How does a binder grip a surface where greasy side chains lie right beside charged ones? The heavy-metal-associated domain-containing protein from Xanthomonadaceae poses this problem at a mostly helical site. Covering hydrophobic groups generally pays, but taking water away from an acidic neighbor has a cost.

The target sequence is: MEFHVRASRPLPPLAIIEDALLAFDPASVVDLDLVQGLRVNAAIDAAQLVELLNGVGGHVLPDEVEQQPSVCCGGCSG

The starting binder is a nanobody: QVQLQESGGGLVQPGGSLRLSCAASGFTEGYYVDSWVRQAPGEGREWVSVITWLRDYTYYVDSVKGRFTIARDNVKNTLYLLMDSLKSDDTAVYYCAKFQISPGKSLTLYWGQGTQVTVSS

Backbone model:
Amino acid sequence: MEFHVRASRPLPPLAIIEDALLAFDPASVVDLDLVQGLRVNAAIDAAQLVELLNGVGGHVLPDEVEQQPSVCCGGCSG
Amino acid sequence: QVQLQESGGGLVQPGGSLRLSCAASGFTEGYYVDSWVRQAPGEGREWVSVITWLRDYTYYVDSVKGRFTIARDNVKNTLYLLMDSLKSDDTAVYYCAKFQISPGKSLTLYWGQGTQVTVSS
């Protein structure tokens, strides 16, 4: 599933977040976008993503995590 | 049963040093992110330093960079925070935290009881 995280507070460094996501889902992908914020593609639900980000020092609220529509192709993140 | 026990806190003058220890027991092998988190009176919790298990990345909040060092001894199952050049603003209860990541299943954050650090002249 794909998520955009638009945190109001600074997130931990991307490398920390990536390490935690890879530990949860070895196929996960994460990056930072100037407009969309933190973008996460992983086998995780929104509540777990909030827990993961906050477990490594984030201050993310559940409503700051926006799950993207589930589609059959990889072109949704346009 | 899992346990985290902090020690090494105390009263120190500004410019002084302390070494905090966090002894961990009962944890299975797995993926963990280890942290030191502090809480000053009337304030929220602040992640001071983080060390990851998978690639050993370290992180420090800007206010402690160059002064604090996180270290992990996997033989003794002990997490350390070496604190140098302490300031009054560092006064807080310091907690160690272990964030257990069970691939594809669960995420669990474990906390110690905390150790008081007081920096006062």
């Amino acid at each position: 599933m794909e998520f955009h995280v638009r945190a109001s507070r600074p997130l931990p460094p991307l490398a920390i977040i990536e390490d935690a996501l890879l530990a949860f889902d070895p196929a996960s992908v994460v990056d930072l976008d100037l407009v969309q914020g933190l973008r996460v593609n992983a086998a995780i639900d929104a509540a777990q993503l909030v827990e993961l980000l906050n477990g490594v020092g984030g201050h993310v609220l559940p409503d700051e995590v926006e799950q993207q529509p589930s589609v059959c192709c990889g072109g949704c993140s346009g | 049963q899992v346990q985290l026990q902090e020690s090494g806190g105390g009263l120190v003058q500004p410019g002084g040093s302390l070494r905090l220890s966090c002894a961990a027991s009962g944890f299975t092998e797995g993926y963990y992110v280890d942290s030191w988190v502090r809480q000053a009176p009337g304030e929220g919790r602040e992640w001071v330093s983080v060390i990851t298990w998978l690639r050993d990345y370290t992180y420090y909040v800007d206010s402690v960079k160059g002064r604090f060092t996180i270290a992990r001894d996997n033989v003794k199952n002990t997490l350390y925070l070496l604190m140098d050049s302490l300031k009054s603003d560092d006064t807080a209860v310091y907690y160690c935290a272990k964030f257990q990541i069970s691939p594809g299943k669960s995420l669990t954050l474990y906390w110690g009881q905390g150790t008081q650090v007081t920096v006062s002249s």

Residues are numbered sequentially along each chain, not by an antibody scheme. All structures and binding outcomes here are computed, not measured.

At the start, the binder's CDR2 loop lies against target I16, E18 and D19, while CDR3 covers target A23, F24, Q48, L52 and G55. CDR1 and the framework touch target A23, V56 and G57. Each design is made from the best design so far, initially this one.

If we mutate L to I at position 54 and F to L at position 99, do we lose predicted affinity? Binder L54 touches target D19, and F99 rests on target L52, G55 and V56. No, predicted affinity is kept. I54 adds target L22 and A23, while L99 keeps only G55, which binder L109 now also touches. A tie is not carried forward.

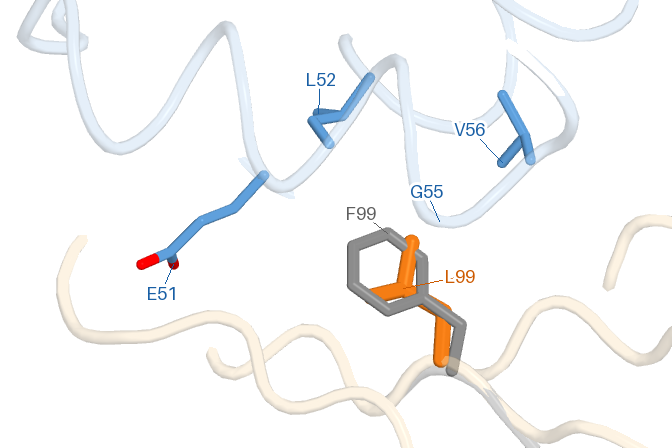
F to L at binder position 99, with the old side chain gray, the new one orange, and target E51, L52, G55 and V56 blue. Each close-up shows one of several predicted models, with close polar atoms joined by dashes; the text goes by what most predictions agree on, which may be fewer bonds.

Can you tell whether V to F at position 50 and P to D at position 103 damage the interface? V50 grazes target I16 and V56, and P103 grazes target A23 and F24. No, binding is predicted to hold. F50 meets target V56 and G57, and D103 hydrogen-bonds to target A23, backbone to backbone. Losses may offset this, as binder W47 leaves target G57 and binder T52 leaves target D19.

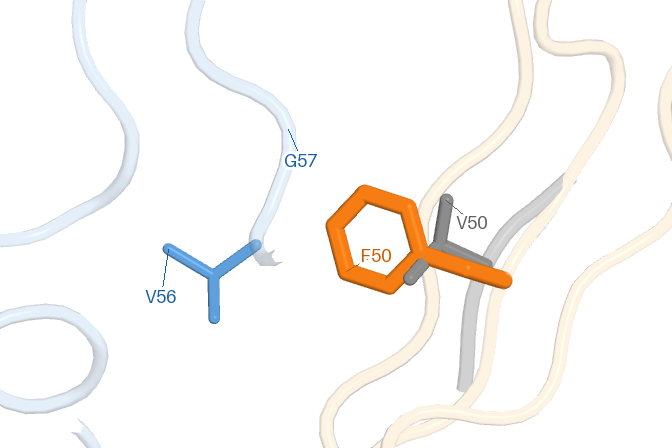
V to F at position 50 beside target V56 and G57, with the old binder laid onto the new pose.

Is a design with F to Y at position 99 and I to M at position 101 predicted to bind more tightly or more loosely? F99 covers target L52, G55 and V56, and I101 covers target A20, A23 and F24. More loosely, in the model. Y99 hydrogen-bonds to the backbone of target E51 and L52 but leaves V56, and M101 loses target F24. The new bonds may not repay the lost hydrophobic contact.

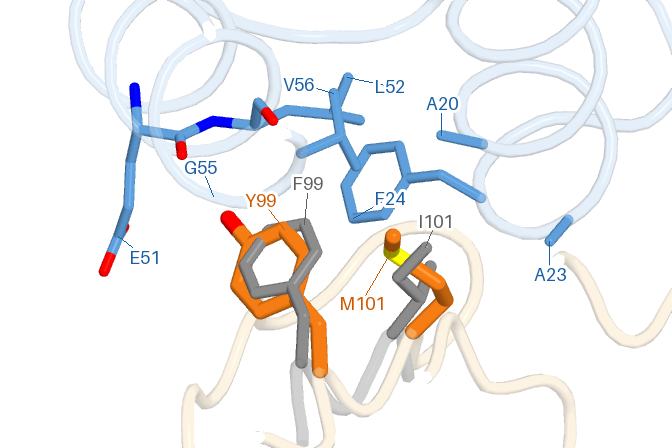
F to Y at position 99 and I to M at position 101, with target A20, A23, F24, E51, L52, G55 and V56.

If we mutate Y to F at position 59, where the ring lies on target P13 and I16, do we lose predicted affinity? No, it stays about level. F59 touches the same pair, suggesting that the hydroxyl adds little.

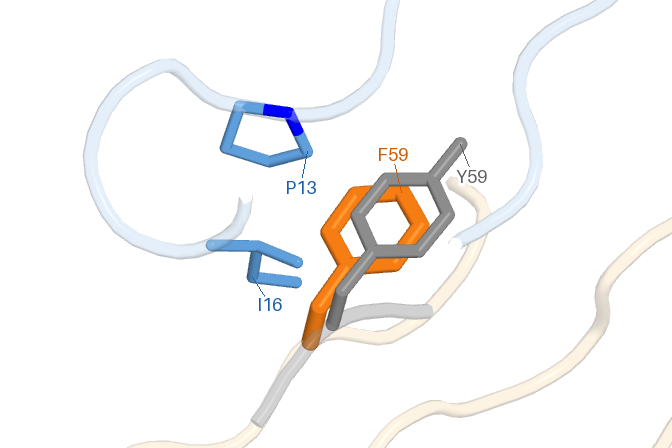
Y to F at position 59, with target P13 and I16.

Would you expect S to N at position 106, which only brushes target F24, to damage the interface? No, modelled binding holds. N106 is just as peripheral, which probably explains the indifference.

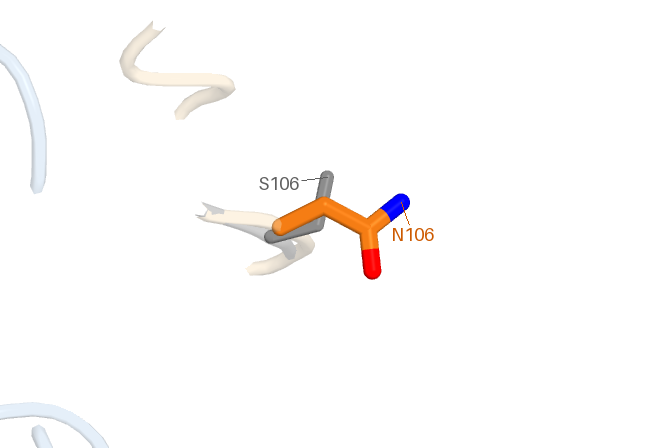
S to N at position 106, with no target residue near enough to draw.

Do I to V at position 101 and G to A at position 104 give a tighter or a looser predicted binder? I101 touches target A20, A23 and F24, and G104 bonds to the backbone of target F24. Neither, as predicted affinity is about the same. V101 loses target A20 but keeps A23 and F24, and A104 makes no lasting contact. Binder Y31 picks up target D19 and A20, perhaps compensating.

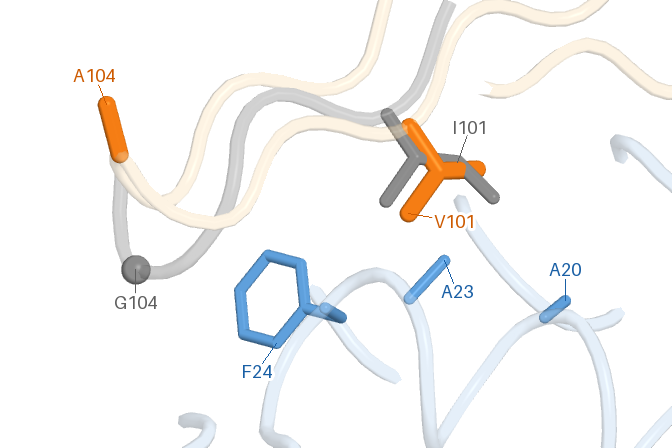
I to V at position 101 and G to A at position 104, with target A20, A23 and F24.

If we mutate S to I at position 102 and L to I at position 107, do we lose predicted affinity? S102 skims target F24, while L107 sits on target F24, Q48 and L52. No, we gain it, and this becomes the best design so far. I107 adds target E51 and binder W47 reaches target V56, though binder K105 loses its backbone bond to target Q48. Since I102 stays peripheral, a better fit at 107 is plausible, but neither mutation is tested alone.

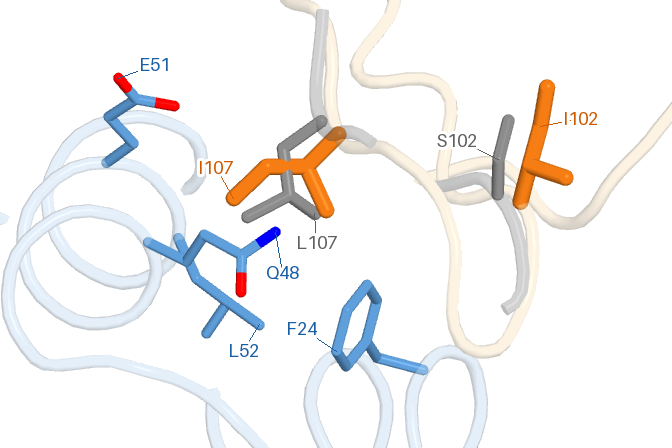
L to I at position 107 and S to I at position 102, with target F24, Q48, E51 and L52.

Can you tell whether L to R at position 54 and F to L at position 99 damage the interface? L54 now lies on target D19 and L22, and F99 on target L52, G55 and V56. No, binding is expected to hold. R54 trades its packing for a salt bridge to target D19, binder R55 loses its backbone bond there, and L99 keeps only target G55. The added charge pair brings no evident net benefit.

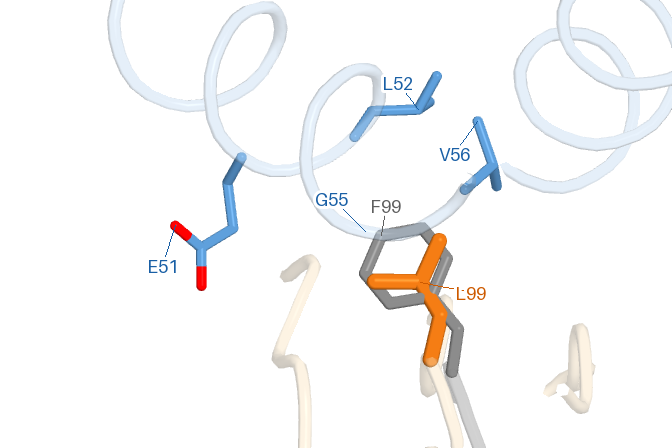
F to L at position 99, with target E51, L52, G55 and V56.

Is predicted binding tighter or looser with T to I at position 52 and I to R at position 107? T52 touches target I16 and hydrogen-bonds to D19, while I107 covers target F24, Q48, E51 and L52. Far looser, by prediction. The binder cannot be placed reliably, so there are no contacts to explain why. Crowding at 52 and a charge on a greasy patch at 107 are both possible causes.

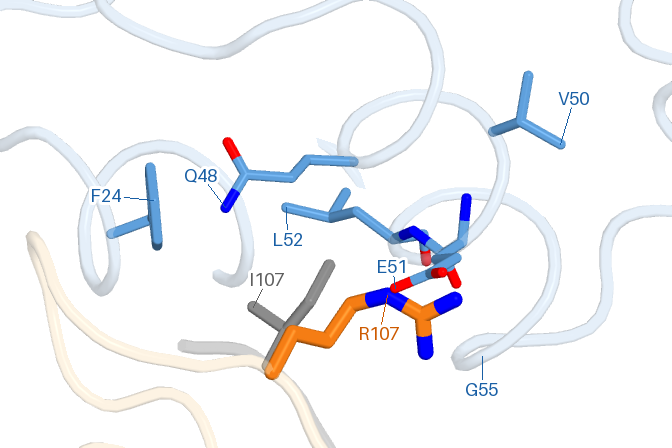
I to R at position 107, laid onto the earlier design's pose, with target F24, Q48, V50, E51, L52 and G55.

If we mutate F to W at position 99 and K to R at position 105, do we lose predicted affinity? F99 contacts target L52, G55 and V56, while K105 hardly reaches target F24 and Q48. Yes, it falls steeply, and the modelled complex is too uncertain to interpret. Tryptophan may be too bulky against the helix, though the arginine could share the blame.

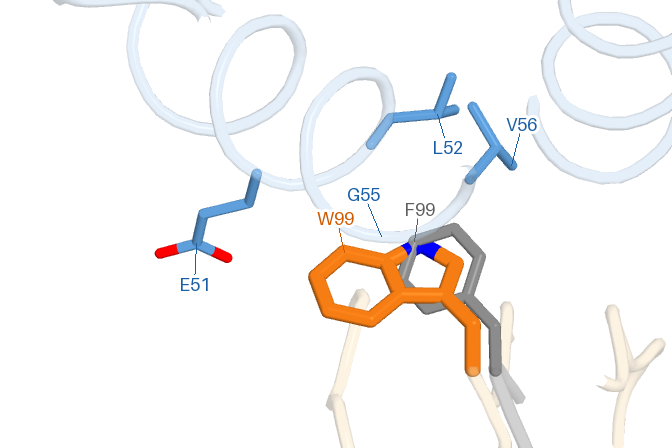
F to W at position 99, with target E51, L52, G55 and V56.

Would you expect T to M at position 52 and I to W at position 102 to damage the interface? T52 sits against target I16 and D19, and I102 grazes target F24. Yes, predicted binding suffers greatly. M52 keeps both neighbors without the hydrogen bond, and W102 stays marginal. Binder L54 loses its packing and binder R55 its salt bridge to target E18, suggesting that the longer methionine disturbs CDR2.

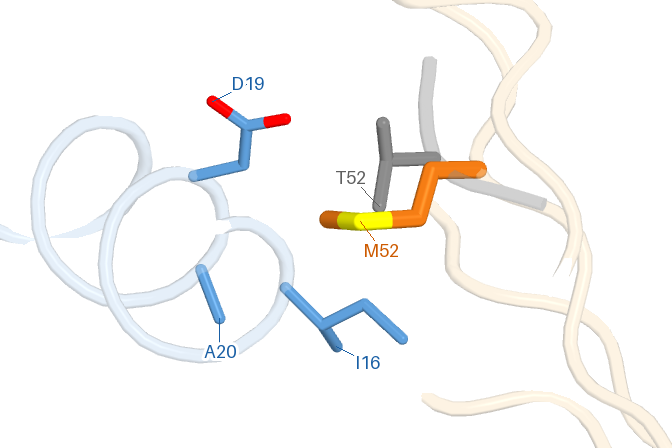
T to M at position 52, with target I16, D19 and A20.

Do G to W at position 104 and I to K at position 107 tighten or loosen predicted binding? G104 bonds to the backbone of target F24, and I107 covers target F24, Q48, E51 and L52. They loosen it. Yet W104 keeps the bond and adds target D25, P26 and A43, while K107 forms a salt bridge with target E51. The contacts do not explain the loss, though partly burying a charge may be costly.

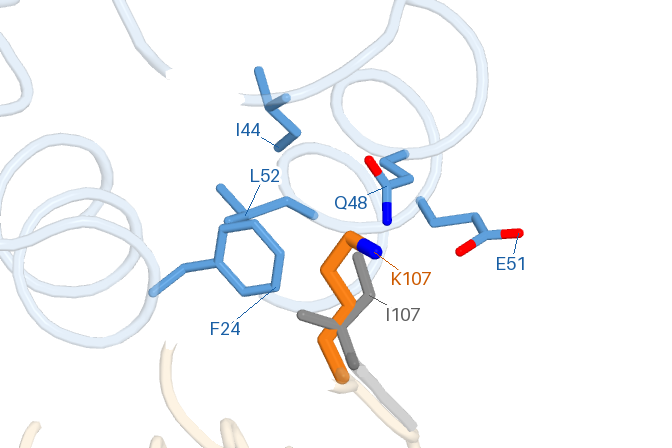
I to K at position 107, with target F24, I44, Q48, E51 and L52.

If we mutate F to T at position 99 and L to Q at position 109, do we lose predicted affinity? F99 spans target L52, G55 and V56, and L109 just reaches target G55. Yes, it falls. Both new residues touch target G55, and T99 hydrogen-bonds to its backbone. Polar groups may gain too little here to repay shedding their water.

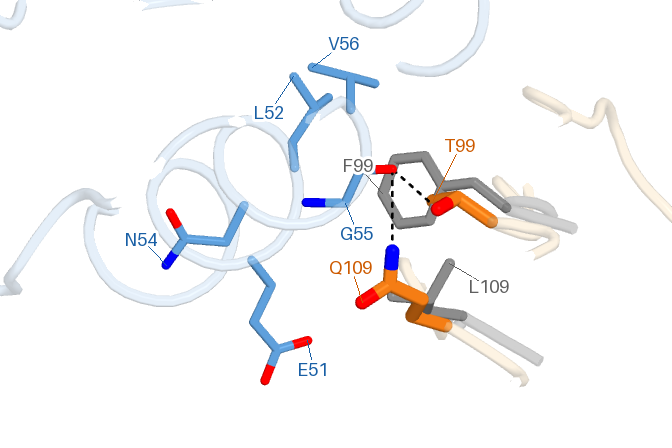
F to T at position 99 and L to Q at position 109, with target E51, L52, N54, G55 and V56.

Can you tell whether F to L at position 99 alone, removing the ring from target L52, G55 and V56, damages the interface? No, it is predicted to benefit binding, and it joins the best design so far. L99 touches only target G55, and binder K105 regains its backbone bond to target Q48. A smaller side chain that is still hydrophobic may let CDR3 settle better. The earlier tie when R54 accompanied this mutation now suggests that the arginine cancels the gain.

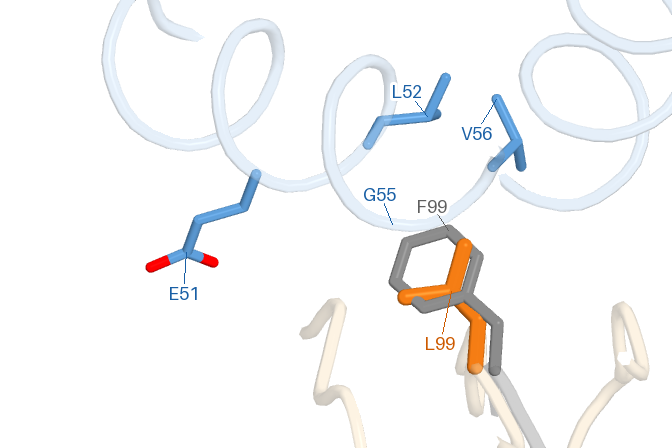
F to L at position 99, with target E51, L52, G55 and V56.

Is predicted binding tighter or looser with R to L at position 55 and Y to G at position 59? R55 forms salt bridges with target E18 and D19, and Y59 lies on target P13 and I16. Much looser, in the model. L55 keeps its packing and backbone bond to target D19 but cannot pair charges, and G59 scarcely reaches target I16. Either the lost charge or the lost ring could be responsible.

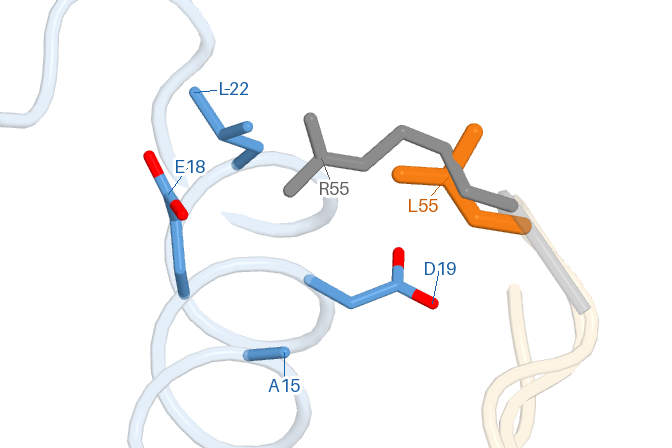
R to L at position 55, with target A15, E18, D19 and L22.

If we mutate L to N at position 54 and D to R at position 56, do we lose predicted affinity? L54 rests on target D19 and L22, and D56 brushes target D19. Yes, it drops. N54 only grazes target D19, R56 finds no stable partner, and binder T52 and R55 lose contacts too. A hydrophobic residue at 54 may help seat the whole loop.

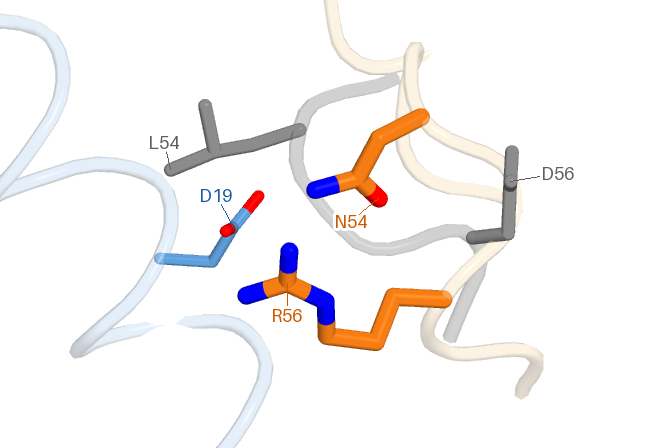
L to N at position 54 and D to R at position 56 near target D19, with the old binder laid onto the new pose.

Would you expect S to N at position 35 and S to L at position 106 to damage the interface? S35 lightly touches target G55, and S106 skims target F24 and Q48. Yes, modelled binding suffers. N35 hydrogen-bonds to the backbone of target G55 and L106 stays peripheral, but binder W47 loses target V56. The new bond may come at the expense of nearby packing.

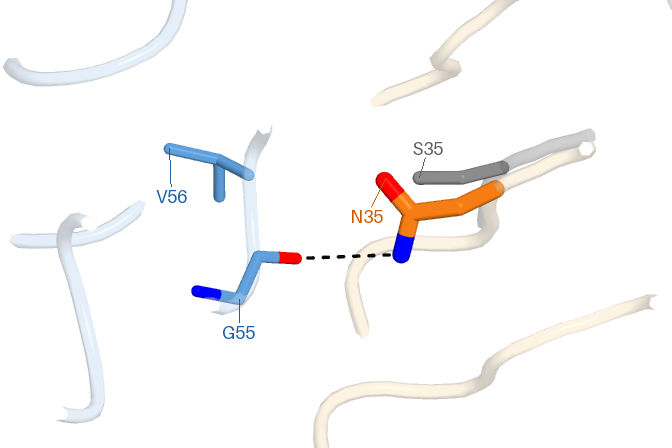
S to N at position 35, with target G55 and V56.

Do W to A at position 53 and L to I at position 54 give a tighter or a looser predicted binder? W53 has no persistent target contact, and L54 touches target D19 and L22. Tighter, by prediction, and both are kept. Both new residues bond through their backbones to target D19, and I54 adds target A23, although binder T52 loses its hydrogen bond and binder R55 its salt bridge to D19. Removing the bulky ring may let the backbone approach, but the two effects cannot be separated.

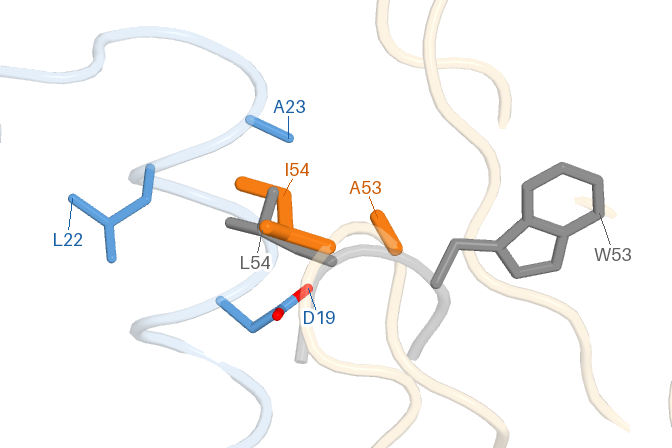
L to I at position 54 and W to A at position 53, with target D19, L22 and A23.

This last design is the best overall, with a confidently modelled interface and far better predicted binding than the start. It carries W to A at position 53, L to I at 54, F to L at 99, S to I at 102 and L to I at 107.

Its sequence is: QVQLQESGGGLVQPGGSLRLSCAASGFTEGYYVDSWVRQAPGEGREWVSVITAIRDYTYYVDSVKGRFTIARDNVKNTLYLLMDSLKSDDTAVYYCAKLQIIPGKSITLYWGQGTQVTVSS

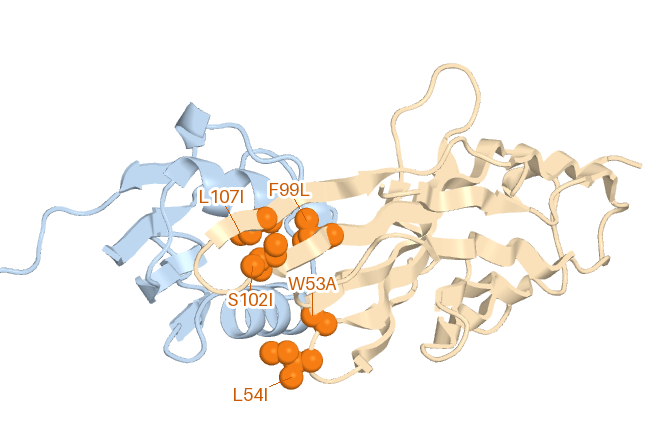
The final complex, with the target pale blue, the binder pale orange, and side chains that differ from the start as orange spheres.

What, then, does this target want? In CDR3, the predictions favor medium-sized aliphatic side chains: leucine at 99 against target G55, isoleucine or valine at 101 on target A23 and F24, and isoleucine at 107 across target F24, Q48, E51 and L52. Framework W47 extends this cover over target G55, V56 and G57.

In CDR2, they favor backbone hydrogen bonds from positions 53 to 55 to target D19, with a compact threonine at 52, alanine at 53 and a branched hydrophobic residue at 54. Position 59 suits an aromatic ring over target P13 and I16. Arginine at 55 is prudent to keep, although the final design does without its salt bridges.

The predictions disfavor designs with larger residues at 52, tryptophan or polar residues at 99, or positive charge at 107, though each of these is seen only alongside another mutation. An extra side-chain hydrogen bond or salt bridge is, on this surface, no assurance of better predicted binding.